Client: The site on bacterial ribosomal silencing factor RsfS mixes exposed aromatic and aliphatic side chains with acidic and polar groups. How does a minibinder cover the greasy parts while satisfying their polar neighbours?

The target is: MTEEDAYKTARQVVEYALTKKAQDIWLMHIGHLSSIADYFVICQGDSEVQVRAIADAIVDGMQDEGVQVWHREGYDYLHWVLLDYVDVVVHVFHKDTRPFYGLERLWGDAEKEIFSE

The starting binder is: RYKFYAFQILFKLFDGEYTMEELRSLAQEMVKSAREEAGMSDEEIKKVFVEAVSPVVDEEKLKELEKMFEEVLREQ

Structure prediction before any mutation:
Amino acid sequence: MTEEDAYKTARQVVEYALTKKAQDIWLMHIGHLSSIADYFVICQGDSEVQVRAIADAIVDGMQDEGVQVWHREGYDYLHWVLLDYVDVVVHVFHKDTRPFYGLERLWGDAEKEIFSE
Amino acid sequence: RYKFYAFQILFKLFDGEYTMEELRSLAQEMVKSAREEAGMSDEEIKKVFVEAVSPVVDEEKLKELEKMFEEVLREQ
């Protein structure tokens, strides 16, 4: 997947997250800082139920686009759900989960786009 | 799965509330997952680990973590 294709995937993830009113959505360009992914999409829900709804909307929506999630983690606890799309890594946090604030600081030099509705 | 363990290590280092035994255990799971599920070489796995932790530790801690990670790679 090229970085342009990864960006399109990340933007599509954002659109699906917005359908469940995900808050504070950050799209971060990581590829020049780490080999773990080209982009992170970071967002949050206000409750475990909303975290699940956001994650499901992303997985189902991307699957309808023909893009299968490679690995998904965190559904047991719903405070940090990770969806691995290989070149795009999606983090859906419960608003009370501390790591969300850490990721912004850790990659503070990354170019980012912020989405809210 | 290996990315999940890498982020867990990163968050523990960032938070500052960890033991070396905890980090070693997560590293073992990361290596296992990276080899079995992603088919990564030991060089690729170490590169990902170093890149993930380097923003949150000083040079001395990084050397300590690299040594621990190399031991994990050899043991598995």
């Amino acid at each position: 997947m090229t970085e342009e294709d990864a960006y399109k995937t990340a933007r599509q993830v954002v659109e699906y997250a917005l359908t469940k009113k995900a808050q504070d959505i950050w799209l971060m360009h990581i590829g020049h800082l780490s080999s773990i992914a080209d982009y992170f999409v970071i967002c949050q829900g206000d409750s475990e139920v909303q975290v699940r709804a956001i994650a499901d909307a992303i997985v189902d929506g991307m699957q309808d686009e023909g893009v299968q999630v490679w690995h998904r983690e965190g559904y047991d606890y719903l405070h940090w759900v990770l969806l691995d799309y290989v070149d795009v890594v999606v983090h859906v946090f419960h608003k009370d989960t501390r790591p969300f604030y850490g990721l912004e600081r850790l990659w503070g030099d990354a170019e980012k786009e912020i989405f809210s509705e | 799965r290996y990315k999940f363990y890498a982020f867990q290590i990163l968050f523990k280092l960032f938070d500052g509330e960890y033991t070396m035994e905890e980090l070693r255990s997560l590293a073992q799971e990361m290596v296992k997952s990276a080899r079995e599920e992603a088919g990564m070489s030991d060089e690729e796995i170490k590169k990902v680990f170093v890149e993930a932790v380097s923003p949150v530790v000083d040079e001395e801690k990084l050397k300590e973590l690299e040594k621990m990670f190399e031991e994990v790679l050899r043991e598995q």

Consultant: We can compare binder substitutions, each made on the best design so far. All structures and outcomes here come from computation, and none reflects a measured affinity.

Client: Would you expect Phe7 to Leu to destabilise the complex?

Consultant: Yes, it is predicted to. In binder helix 1, Phe7 nestles among target Ile36, Phe40, Trp80, Leu82 and His91. The variant has no reliable pose, but leucine may be too small for that hollow.

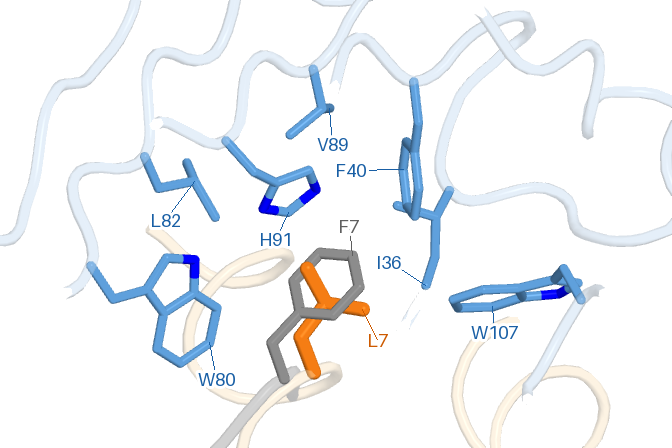
Phe7 to Leu, old side chain gray and new orange, with target residues including Phe40 and Trp80 in blue. Dashes in these pictures mark polar contacts in a single prediction; a bond that most other predictions lack is treated as absent in the text.

Client: How does Val48 to Gln compare with the starting design in affinity?

Consultant: It is predicted to fall short. Val48, in helix 3, rests against target Ile36. The variant cannot be placed confidently, though a polar amide plausibly suits that hydrocarbon poorly.

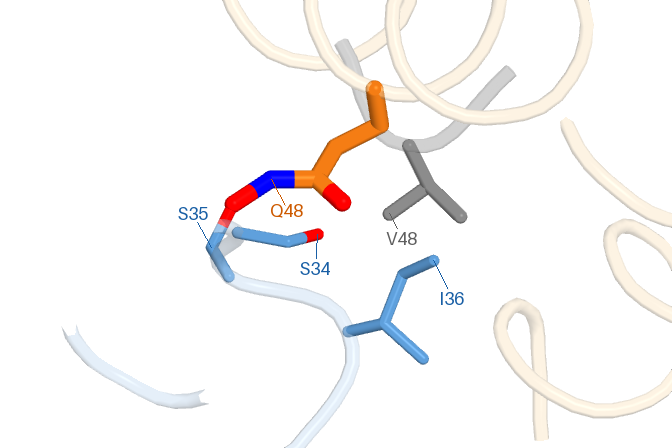
Val48 to Gln beside target Ser34, Ser35 and Ile36.

Client: Does Glu51 to Arg hurt binding?

Consultant: Yes, predicted binding suffers. Glu51, in helix 3, hydrogen-bonds to the side chain and backbone of target Ser35. Arginine probably cannot replace that acceptor, although its pose is uncertain.

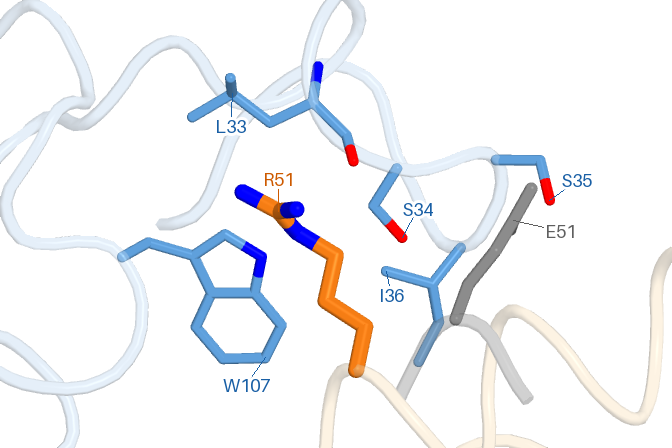
Glu51 to Arg near target Ser34 and Ser35.

Client: Would Phe11 to Met bind better or worse?

Consultant: Worse, by prediction. Phe11, in helix 1, meets target Trp80, Phe93, Pro99 and Leu103. No dependable pose emerges, but a flexible chain may cover them less well than a ring.

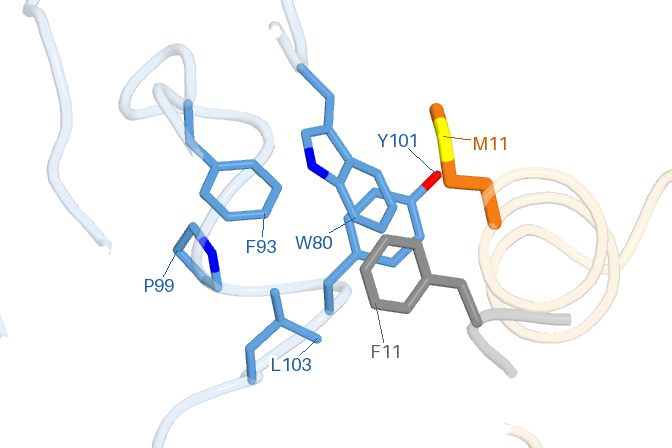
Phe11 to Met among target Trp80, Phe93 and Leu103.

Client: Would Phe11 to Asp destabilise the complex?

Consultant: Yes, that is the prediction. The new arrangement is unclear, but aspartate would put a charge where the ring touches nonpolar groups.

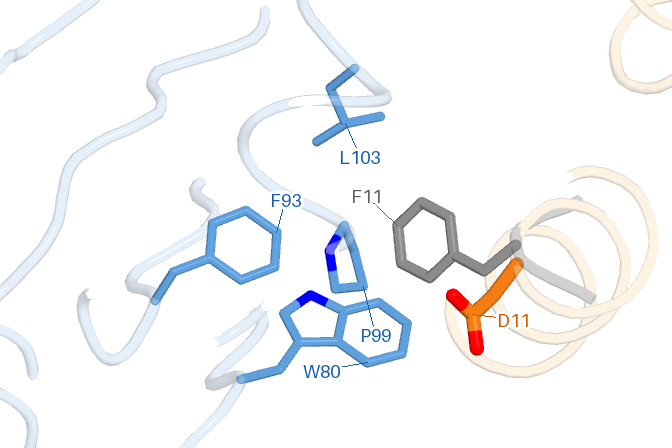
Phe11 to Asp, overlaid on the earlier pose, near target Trp80 and Leu103.

Client: How does Phe4 to Met compare?

Consultant: Its predicted affinity is lower. Phe4, in helix 1, lies against target Glu73, Trp80 and Leu82. A flat ring may fit these strands better, though the variant's placement is unresolved.

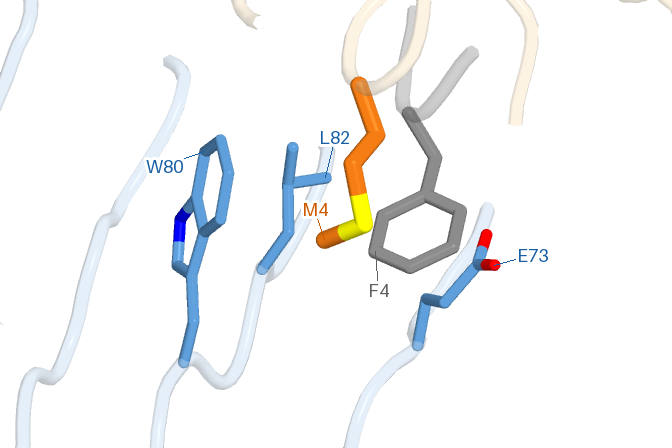
Phe4 to Met beside target Glu73, Trp80 and Leu82.

Client: Does Glu37 to Gln hurt binding?

Consultant: Yes, modelled binding weakens, so the starting design stays. Glu37, in helix 2, touches target His71. Glutamine removes the charge, but without a trustworthy pose the cause remains open.

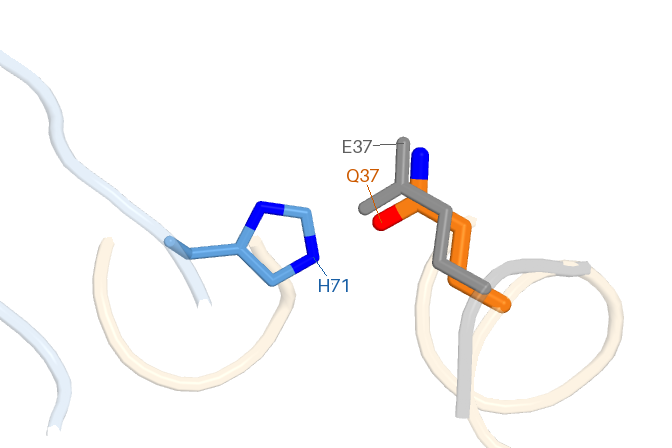
Glu37 to Gln beside target His71.

Client: Would Arg1 to Ser bind better or worse?

Consultant: Better, by prediction, making this the best design so far. At the binder's tip, Arg1 forms a salt bridge with target Glu73. Serine instead hydrogen-bonds to Glu73 through its own backbone, bonds to target Asp84 and touches target Trp70 and His71. A small residue seems to let the tip settle closer.

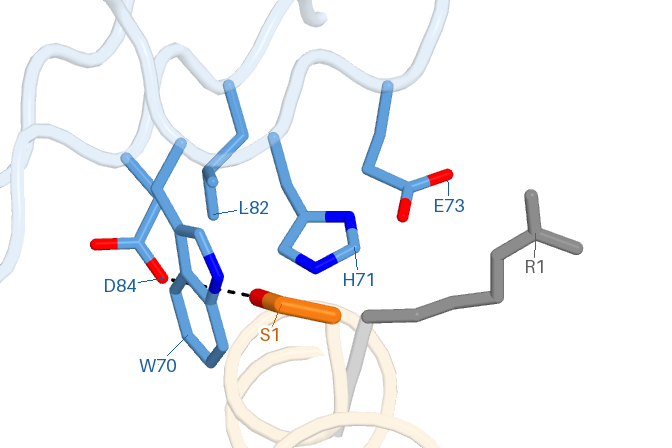
Arg1 to Ser among target Trp70, His71, Glu73 and Asp84.

Client: Would you expect Ala52 to Phe to destabilise the complex?

Consultant: No, it is predicted to stabilise it, and Phe52 is carried forward. Alanine, in helix 3, makes no lasting contact, whereas the ring reaches target Ile36 and Trp107, probably burying more hydrophobic surface.

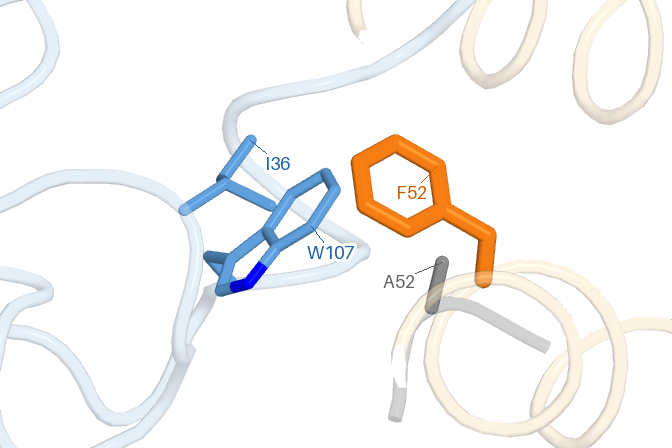
Ala52 to Phe beside target Ile36 and Trp107.

Client: How does Ala38 to Ile with Phe52 to Trp compare with the best design so far?

Consultant: Its predicted affinity falls far short. Ile38, in helix 2, keeps alanine's contact with target Trp70, and Trp52 adds target Phe40. However, binder Phe7 loses target Ile36 and Trp107. Extra bulk may disturb the fit, but neither substitution can be blamed alone.

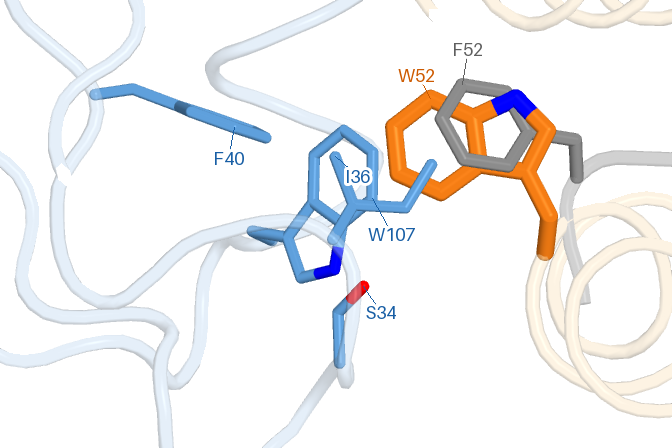
Phe52 to Trp among target Ile36, Phe40 and Trp107.

Client: Does Phe14 to Lys with Glu37 to Thr hurt binding?

Consultant: No, the pair is predicted to help, and both are kept. In helix 1, Phe14 by now only grazes target Phe100 and Tyr101. Lysine lies against Tyr101, although near the like charge of target Arg105. Thr37 replaces a hydrogen bond to target His71 with packing. These contacts do not clearly explain the gain.

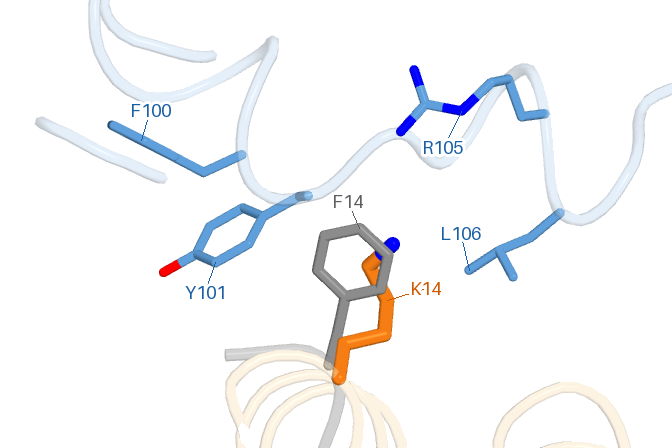
Phe14 to Lys near target Phe100, Tyr101 and Arg105.

Client: Would Pro55 to Lys bind better or worse?

Consultant: Better in the model, and it joins the best design so far. Proline, in helix 3, merely brushes target Leu106. Lysine lies along target Leu106 and Trp107 and hydrogen-bonds to the Leu106 backbone. Meanwhile, binder Lys14 trades target Tyr101 for a bond to the target's Phe100 backbone. Longer reach or a more regular helix could be responsible.

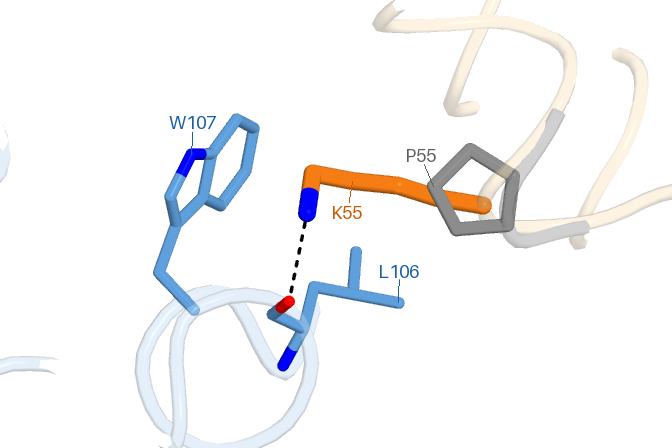
Pro55 to Lys beside target Leu106 and Trp107.

Client: Would Phe11 to Met destabilise this version of the complex?

Consultant: Yes, computed stability drops. Methionine keeps the ring's contacts with target Trp80 and Tyr101 but loses Leu103, while binder Phe4 and Gln8 come away from Trp80. The ring may therefore help seat its whole helix.

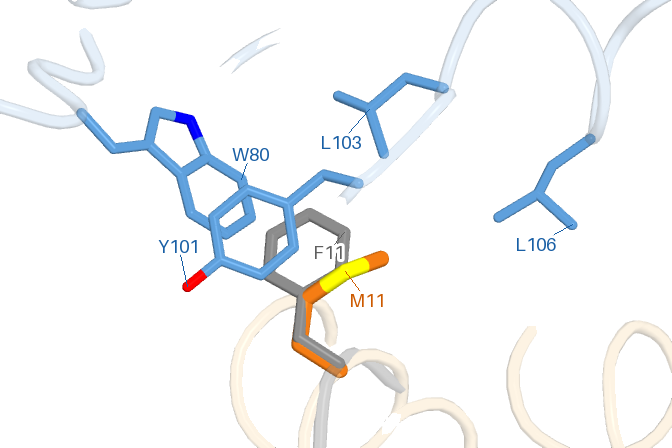
Phe11 to Met among target Trp80, Tyr101 and Leu103.

Client: How does Phe11 to Tyr with Thr37 to Lys compare?

Consultant: It falls short in predicted affinity. Tyr11 adds target Leu106 and a hydrogen bond to the target's Tyr101 backbone, and Lys37 still touches target His71. Yet binder Phe4 and Gln8 lose target Trp80, and binder Leu10 loses target Trp107. Those losses may outweigh the gains, whichever substitution causes them.

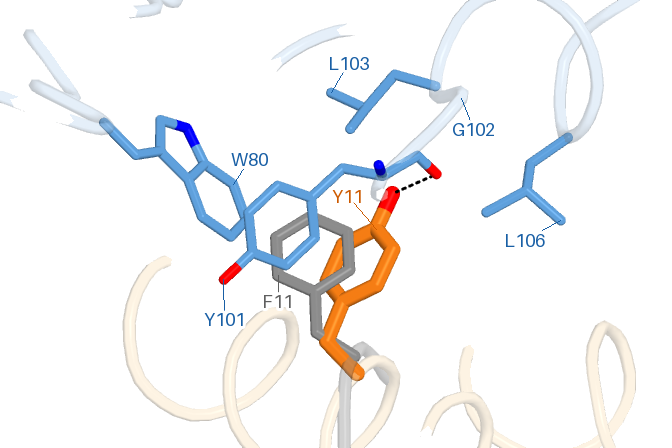
Phe11 to Tyr among target Trp80, Tyr101 and Leu106.

Client: Does Tyr2 to Ile hurt binding?

Consultant: Yes, predicted binding is far weaker. Tyr2, at the start of helix 1, leans on target Trp70. Isoleucine finds no steady partner, and binder Ser1 loses its bond to target Asp84. The aromatic pairing probably anchors this end.

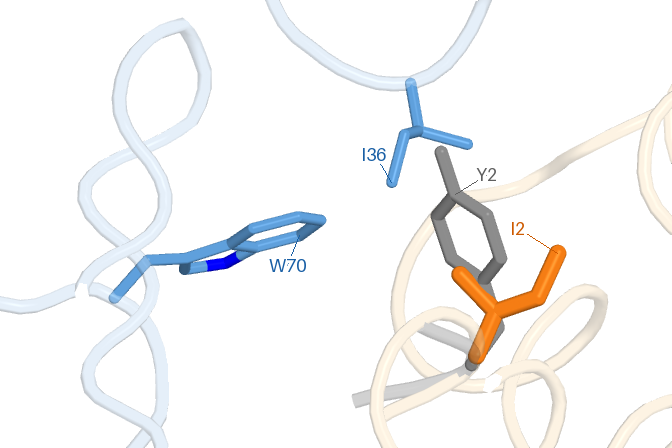
Tyr2 to Ile near target Ile36 and Trp70.

Client: Would Lys14 to Val with Val56 to Ala bind better or worse?

Consultant: Neither; predicted binding is about the same, and the pair is not kept. Val14 gives up the bond to target Phe100 but also removes a charge near target Arg105, so the effects may cancel. Ala56, in helix 3, loses only a faint contact with target Leu106.

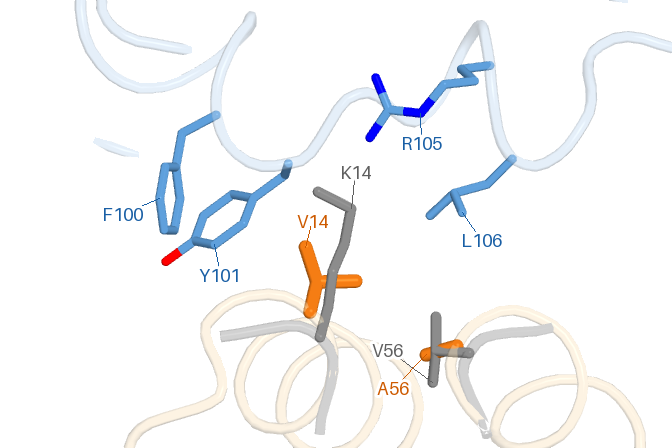
Lys14 to Val and Val56 to Ala near target Phe100, Arg105 and Leu106.

Client: Would you expect Ala38 to Phe with Glu51 to Val to destabilise the complex?

Consultant: Yes, severely, by prediction. Phe38 reaches target His71 as well as Trp70, while binder Thr37 loses His71. Val51 forfeits hydrogen bonds to target Ser34 and Ser35, and binder Val48 leaves target Ile36. Crowding, lost bonds or both could be responsible.

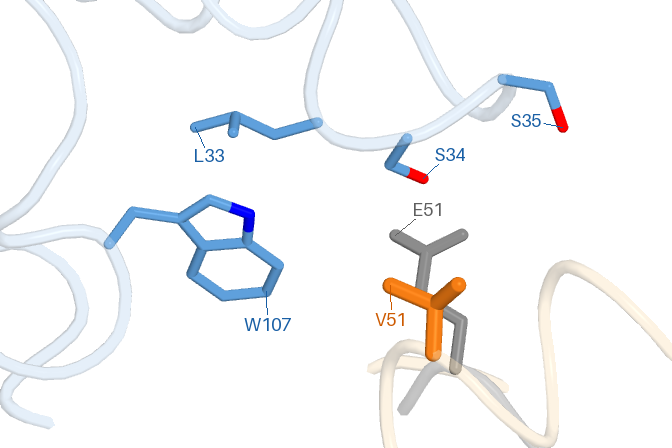
Glu51 to Val near target Leu33, Ser34 and Ser35.

Client: How does Thr37 to Glu with Lys55 to Leu compare?

Consultant: Its predicted affinity closely matches the best design so far, which stays. Glu37 hydrogen-bonds to target His71 where threonine packs. Leu55 retains target Trp107 but lets go of Leu106. One change could be masking the other.

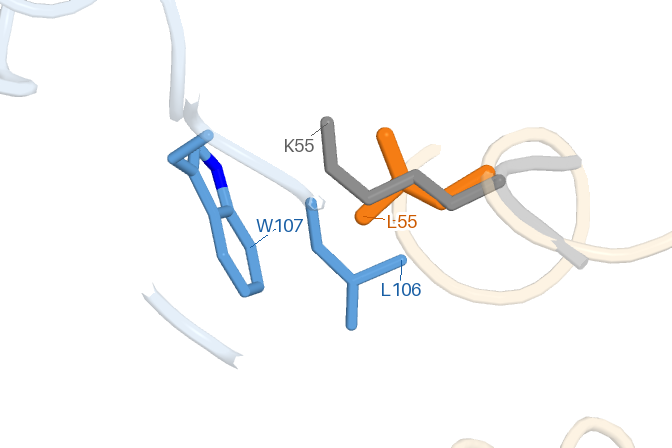
Lys55 to Leu beside target Leu106 and Trp107.

Client: Does Lys55 to Leu alone hurt binding?

Consultant: No, predicted binding is essentially unchanged, and lysine stays. Leucine again touches target Trp107 without the bond to target Leu106, so that bond looks dispensable. The advantage over proline more likely comes from covering Trp107 or from helix geometry.

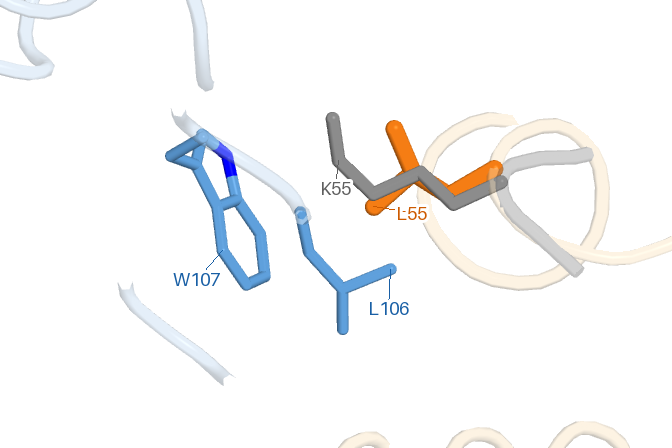
Lys55 to Leu with target Leu106 and Trp107.

Client: Which design ranks highest overall?

Consultant: The one combining Arg1 to Ser, Phe14 to Lys, Glu37 to Thr, Ala52 to Phe and Pro55 to Lys. It has a confidently modelled interface and is predicted to bind far better than the start.

Its sequence is: SYKFYAFQILFKLKDGEYTMEELRSLAQEMVKSARETAGMSDEEIKKVFVEFVSKVVDEEKLKELEKMFEEVLREQ

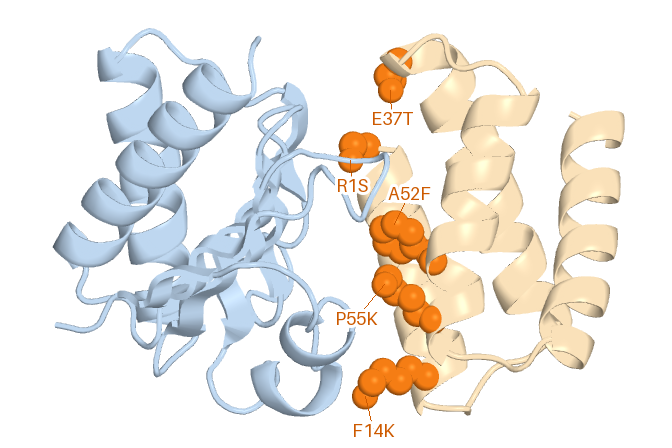
The final complex, target pale blue and binder pale orange, with side chains that differ from the start as orange spheres.

Client: What does this target want from a binder?

Consultant: The predictions favor an aromatic face on helix 1: Tyr2 against target Trp70, and Phe4, Phe7 and Phe11 around target Trp80. In helix 3, they favor Val48 and Phe52 over target Ile36, with Phe52 and either lysine or leucine at 55 covering target Trp107. For the polar groups, they favor a small Ser1 near target Glu73 and Asp84, and Glu51 bonding to target Ser34 and Ser35. Binder Lys3 forms a salt bridge with Asp84, though no design tests it.

Binder positions 14, 37 and 56 appear more tolerant, although glutamine at 37 fares worse. The predictions argue against replacing the rings at 2, 4, 7 and 11 with nonaromatic side chains, making 48 polar or reversing the charge at 51. Extra bulk at 38 and tryptophan at 52 also look risky, though that evidence comes only from paired substitutions.